Researcher: The target is a lipocalin-like domain-containing protein from Flavobacteriaceae, and the binder is a helical minibinder of 91 residues.

Target sequence: MKNNYYLSAIIALFISLTSCSSSDSNDANTPSDMVSSKTWKIESKMLSPTINYGGVEIDDIMILESEETRNYSFKFNADGTFEQYDATGEVLFESTWSLNSDNTILSFGEPIVYVYPVVGEMGGFSSIDIVSISSSKIVGTIESTFGEDDYELTITFI

Starting binder: MNPNVKVTKEEINDFISMLFDLTELAEKGKDVKSYIKKIKEEVKKKVKDPDVRELILEQFDELEAQGPDNKEVIVKALEDFASYASKNQIQ

Computed backbone of the complex, before any changes:
């Protein structure tokens, strides 16, 4: 019985139910076409090693994002421009992006920095090492710092 | 006084996430009190276990009494809940 309760998920009653599939995207044929085929959101930011905050272990640092920032979205336009939007669709940040010839590195024209109040500042980065790209999911890794410690972040876009 | 109410990792993450969200609102000078009021109403409607419901509502009541527009008050609530959760997580 207790396992059926969701504390604040009551507000966000969303279950990720399904990835329903995406299905059939537009037959994008190259990884670059897949990256530019949709507007992306971040599903998870898995940190290794994890953070211990007061005895609680935090692995997905999306929980450190506010509800607003968790709903930011990202567009990698086919012309090489990159835009980040807030939850209302307003552009917050613009830069450029590119994939290298073997699709293993996605690079940004300006470094990206994340700041997490209370627990620390993540160091800036200018590229993501690609683990996989599909029309429905991009997974990549970044080596960075969190506070003064070295960390690896695995970001999943969906 | 709270009894030792056991909580799941999902419940811990949800509540910690709410407290981080309040911290950002306070830092930006936004209306924290209205957001707390909204959360408390959802908790009353959706959390059926009375022990968990009371645990959560008491934390928000205490936060409201201490002045939630001050970021340090919210950070202390975060620290206190993390300590509680580390001892009461369902394993």
């Amino acid at each position: 019985m207790k396992n059926n309760y969701y504390l604040s998920a009551i507000i966000a009653l969303f279950i990720s139910l399904t990835s329903c599939s995406s299905s059939d995207s537009n037959d994008a044929n190259t990884p670059s076409d897949m990256v530019s085929s949709k507007t992306w959101k971040i599903e998870s930011k898995m940190l290794s090693p994890t953070i211990n905050y007061g005895g609680v272990e935090i692995d997905d640092i999306m929980i450190l994002e506010s509800e607003e920032t968790r709903n930011y979205s990202f567009k990698f336009n086919a012309d090489g421009t990159f835009e980040q939007y807030d939850a209302t669709g307003e552009v917050l940040f613009e830069s450029t992006w590119s994939l290298n010839s073997d699709n293993t590195i996605l690079s940004f024209g300006e470094p990206i920095v994340y700041v997490y109040p209370v627990v620390g500042e993540m160091g800036g980065f200018s590229s993501i090492d690609i683990v996989s790209i599909s029309s429905s999911k991009i997974v990549g890794t970044i080596e960075s710092t969190f506070g003064e410690d070295d960390y690896e972040l695995t970001i999943t876009f969906i | 006084m709270n009894p030792n109410v056991k909580v799941t990792k999902e419940e811990i993450n949800d509540f910690i996430s709410m407290l981080f969200d309040l911290t950002e609102l306070a830092e930006k000078g936004k209306d924290v009190k209205s957001y707390i009021k909204k959360i408390k109403e959802e908790v009353k409607k959706k959390v059926k276990d009375p022990d968990v419901r009371e645990l959560i509502l008491e934390q928000f009541d205490e936060l409201e009494a201490q002045g939630p527009d001050n970021k340090e008050v919210i950070v202390k609530a975060l620290e206190d809940f993390a300590s509680y959760a580390s001892k009461n997580q369902i394993q």

Where do they meet?

Modeller: The target's site runs from Y53 to R70, through strands, loops and helical turns, and includes the loop from P117 to V119. It offers both hydrophobic and acidic side chains. All structures and binding outcomes here are computed predictions, and none is an experimental measurement.

Researcher: The first trial is Y35R, in the binder's helix 2, where the tyrosine only grazes target E67. What happens?

Modeller: It is predicted to be advantageous and becomes the current lead. The arginine also just brushes E67, but the pose shifts and binder D21 gains a hydrogen bond to the E67 backbone. A positive charge probably suits this acidic neighbourhood.

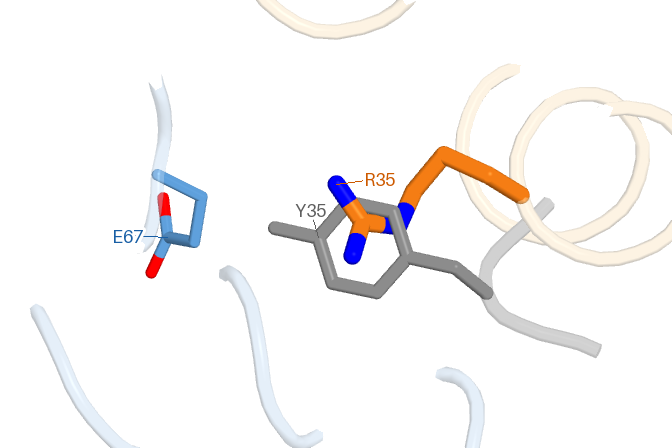
Y35R beside target E67, with the old side chain gray, the new one orange and target residues blue. Here and below, any dashes link polar atoms that lie close in one sampled model; some don't hold up in repeat predictions, and the text doesn't count them.

Researcher: What about T23Y with V75W? Binder T23 rests on target V118, which binder V75 skims.

Modeller: Predicted binding is greatly reduced, so neither is kept. The binder has no reliable placement. Two large aromatics may crowd the V118 loop, though their effects cannot be separated.

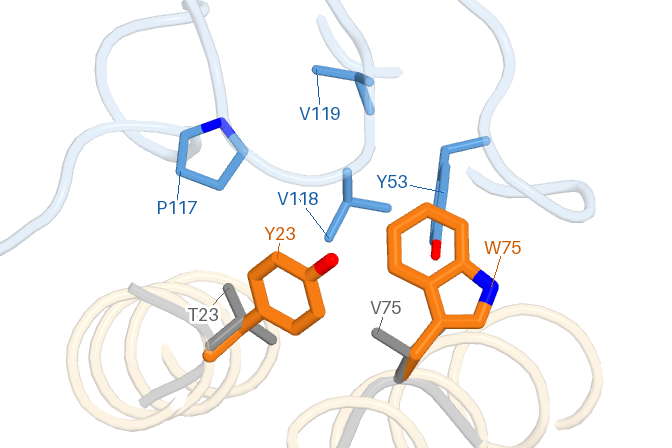
T23Y and V75W laid onto the earlier design's pose, near target Y53, P117, V118 and V119.

Researcher: K45Y replaces a helix 2 lysine that has no lasting contact with the target. Does it matter?

Modeller: It is predicted to be harmless, and the current lead stays as it is. The tyrosine finds no regular partner either, which suggests the position lies outside the interface.

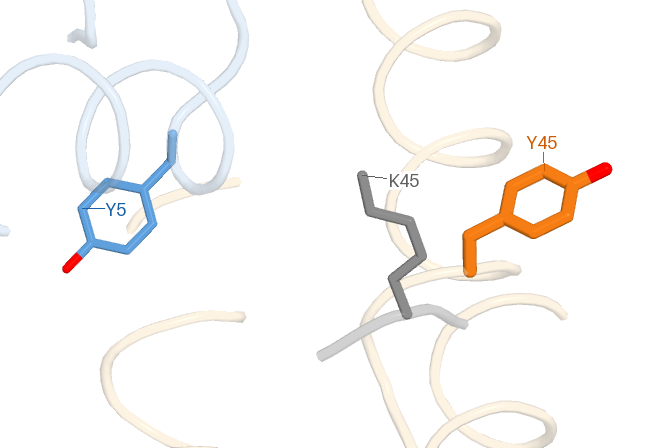
K45Y, shown with target Y5.

Researcher: Next come I16W and S17K in helix 1. Binder I16 lies against target V56, while S17 touches target I63 and hydrogen-bonds to R70.

Modeller: The pair comes out far behind in the prediction and is dropped. No dependable pose emerges. Both substitutions add bulk at the interface, and lysine could be repelled by target R70, so either might be responsible.

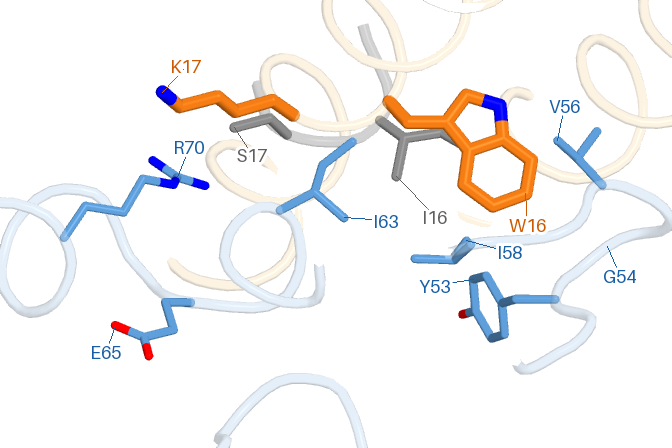
I16W and S17K among target residues including Y53, V56, I63 and R70.

Researcher: And E41Y? That helix 2 glutamate makes no consistent contact with the target.

Modeller: It is inferior by the score, so E41 stays. The variant's placement is uncertain, and the contacts do not explain the loss.

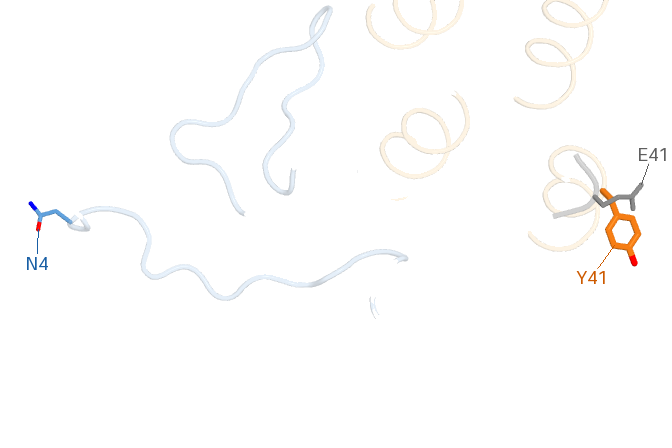
E41Y, shown with target N4.

Researcher: How does S17G with D21E fare? Binder S17 meets target I63 and R70, while D21 lies against target S66 and E67 and bonds to the E67 backbone.

Modeller: It is predicted to be very damaging and is set aside. There is no trustworthy pose to read. Glycine removes the serine's hydroxyl and can loosen a helix, while the longer glutamate might misplace the backbone bond.

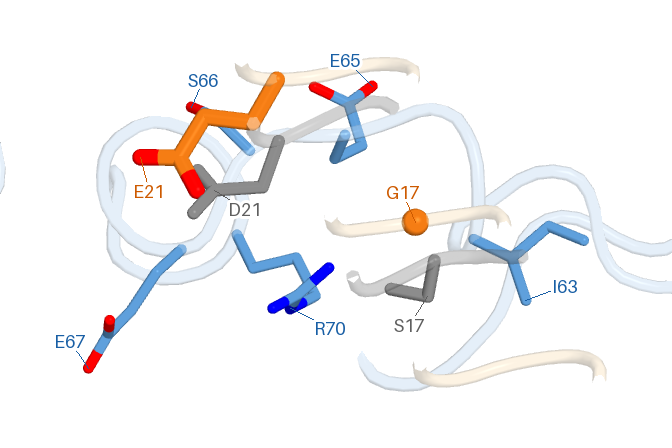
S17G and D21E near target I63, S66, E67 and R70.

Researcher: What does S17E do alone, at that same serine beside target I63 and R70?

Modeller: Predicted binding is sharply reduced, and serine stays. Glutamate could in principle pair with R70, yet the binder finds no convincing position. Since a basic replacement also appears in a poor variant, I suspect that fit matters more than charge here.

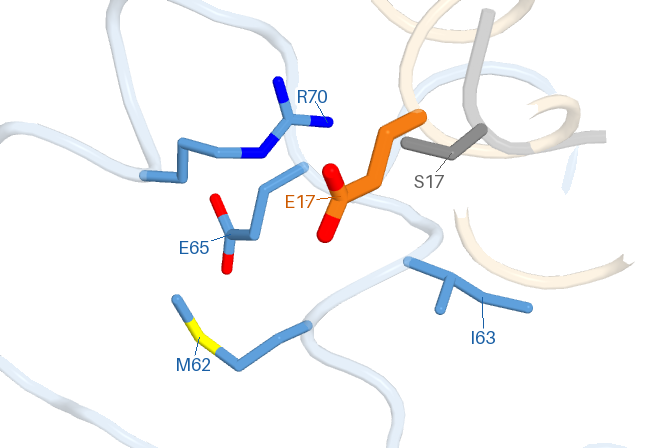
S17E laid onto the earlier design's pose, with target M62, I63, E65 and R70.

Researcher: Now take E24D with I39Y. Binder E24 touches and hydrogen-bonds to target S66, while I39 has no persistent target contact.

Modeller: The pair comes out far ahead in the prediction, and both join Y35R in the current lead. D24 stays against S66 without the hydrogen bond, Y39 grazes target E67, and binder F20 gains contact with target Y53. The binder may seat better on the hydrophobic patch, but neither substitution can be credited alone.

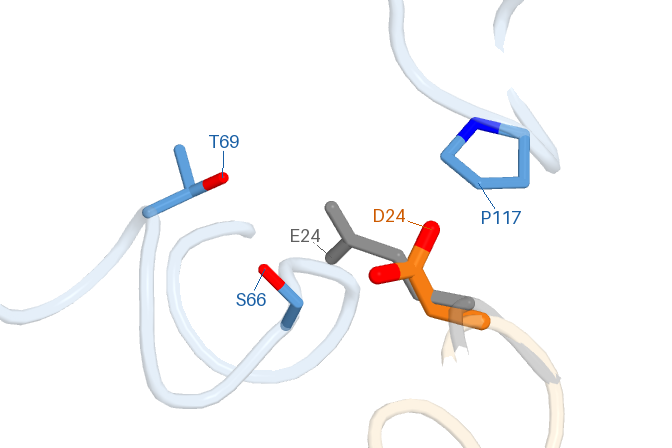
E24D with target S66, T69 and P117.

Researcher: K9Q changes a helix 1 lysine that hydrogen-bonds to the backbone of target E57. What follows?

Modeller: It is predicted to be harmful, so lysine remains. Glutamine only skims target V56 and E57. A close approach of like charges, binder D21 and target E67, also disappears, but losing the backbone bond and the positive charge probably outweighs that relief.

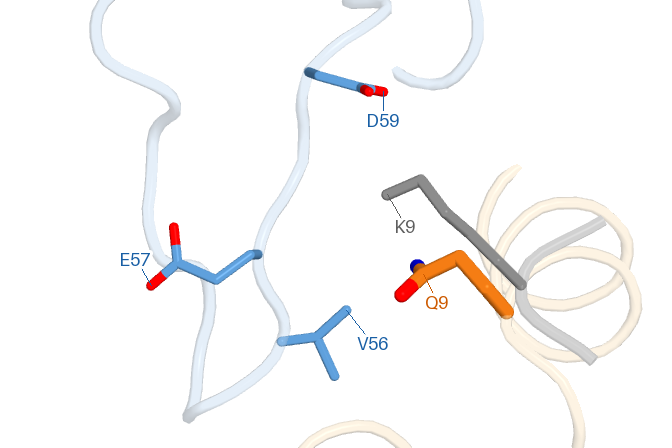
K9Q with target V56, E57 and D59.

Researcher: And K9R with I12M? Binder K9 has that bond to E57, and I12 sits on target V56.

Modeller: The variant is far inferior by the score and is not kept. Yet arginine preserves the backbone bond and adds a salt bridge to target D59, while methionine still sits on V56. These contacts leave the loss unexplained, and either substitution could cause it.

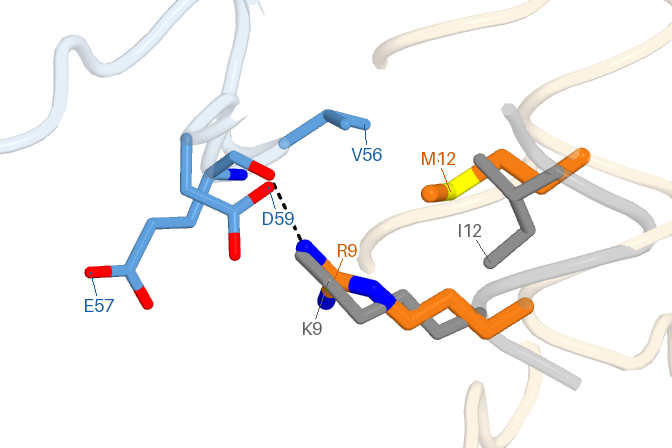
K9R and I12M with target V56, E57 and D59.

Researcher: Another trial pairs S17Q with S86Y. In the current lead, S17 rests on target I63, and S86, in helix 4, on target G55.

Modeller: It is predicted to be very harmful, so both serines stay. The pose becomes unreliable. Packing against a glycine means approaching the target's backbone closely, which may leave no room for tyrosine. Glutamine may also be too long at position 17, as glutamate seems to be.

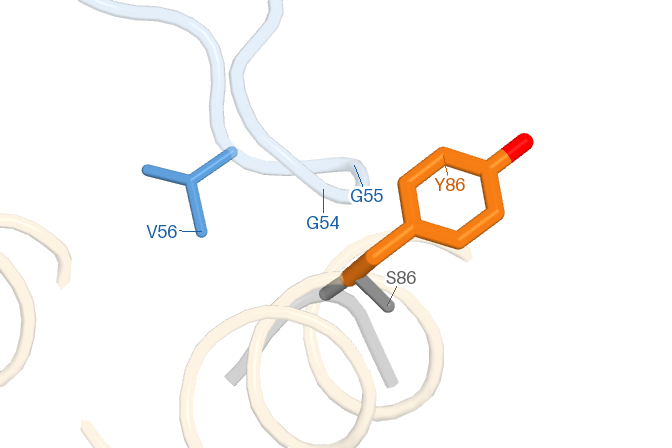
S86Y with target G54, G55 and V56.

Researcher: What of K38R, in helix 2? The lysine forms a salt bridge with target E67.

Modeller: Predicted binding is improved, and R38 enters the current lead. The salt bridge persists. Arginine's broad guanidinium group may meet the carboxylate with better geometry.

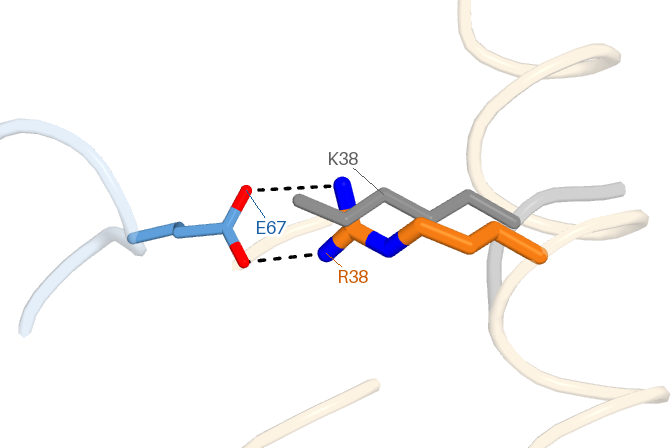
K38R beside target E67.

Researcher: I16M returns to the binder isoleucine lying against target V56. How does it compare?

Modeller: It is superior by the score and is carried forward. Methionine keeps V56 and also reaches target Y53. A flexible, unbranched chain plausibly extends across this hydrophobic patch where the rigid tryptophan of the earlier pair might not fit.

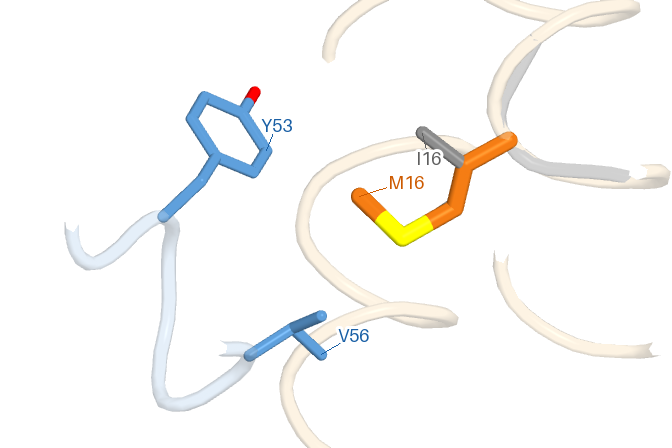
I16M with target Y53 and V56, the old binder laid onto the new pose.

Researcher: And N13Y? That helix 1 asparagine leans on target I63.

Modeller: Predicted binding is essentially unchanged, so the current lead keeps N13. Tyrosine retains I63 and hydrogen-bonds to the backbones of target E57 and D59 and to the D59 side chain. Binder F20 gains contact with I63, while binder K9 trades its E57 backbone bond for a salt bridge with D59. The gains and the loss may cancel.

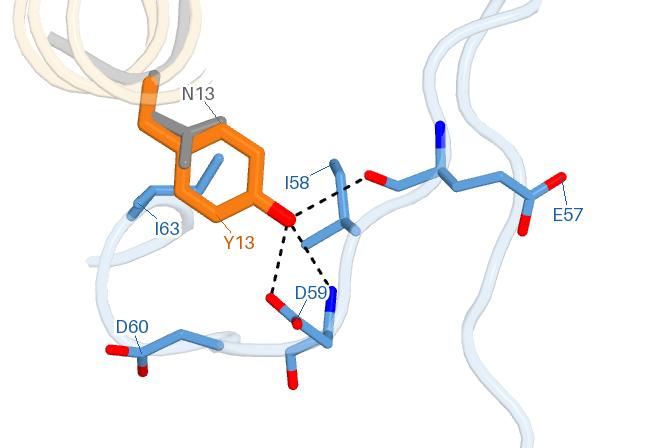
N13Y among target residues including E57, D59 and I63.

Researcher: What about F20H with Y39M? Binder F20 nestles among target Y53, L64, V118 and V119, while Y39 lightly contacts target E67 and R70.

Modeller: The pair falls far behind in the prediction and is dropped. No clear pose remains. Placing polar histidine in a hydrophobic cluster is a likely cause, though Y39M may contribute.

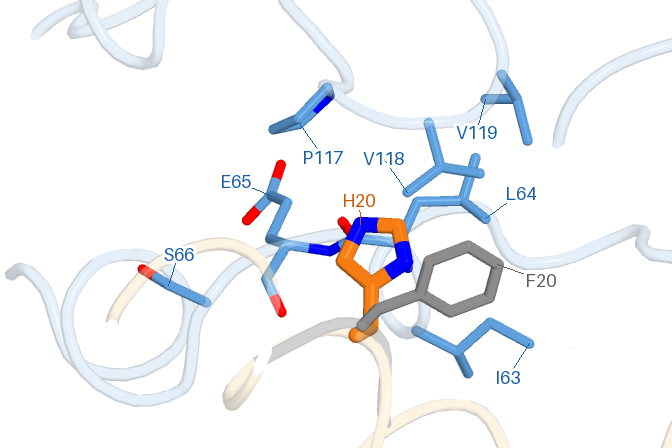
F20H laid onto the earlier design's pose, near target residues including L64, V118 and V119.

Researcher: Which design is best overall?

Modeller: The one carrying I16M, E24D, Y35R, K38R and I39Y. It comes out far ahead of the start in the prediction, and its interface is modelled with confidence.

Its sequence is: MNPNVKVTKEEINDFMSMLFDLTDLAEKGKDVKSRIKRYKEEVKKKVKDPDVRELILEQFDELEAQGPDNKEVIVKALEDFASYASKNQIQ

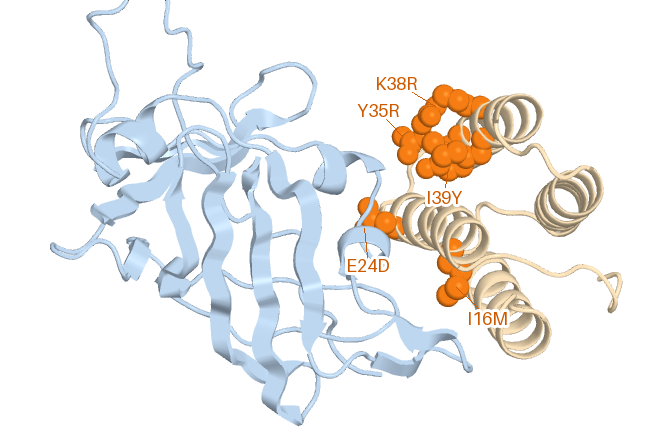
The whole final complex, with the target pale blue, the binder pale orange and side chains that differ from the start as orange spheres.

Researcher: So what does this target want from a binder?

Modeller: The predictions favor a hydrophobic centre on helix 1: aromatic F20 among target Y53, L64, V118 and V119, flexible M16 across Y53 and V56, and I12 on V56. Binder T23, L78 and A82 extend that packing, and small serines at 17 and 86 fit against target I63 and G55.

Around this centre, they favor lysine at binder position 9 for the target's E57 backbone, and arginines at 35 and 38. In the final model both arginines form salt bridges with target E67, and R35 also pairs with E68. Binder D21 holds the E67 backbone despite the nearby negative charges, and D24 with Y39 is favored as a pair.

They disfavor glutamate at 17, glutamine at 9 and, for unclear reasons, tyrosine at 41. Paired trials also caution against large aromatics at 16, 23, 75 or 86, other replacements of S17, a polar residue at 20, and K9R combined with I12M, despite its added salt bridge.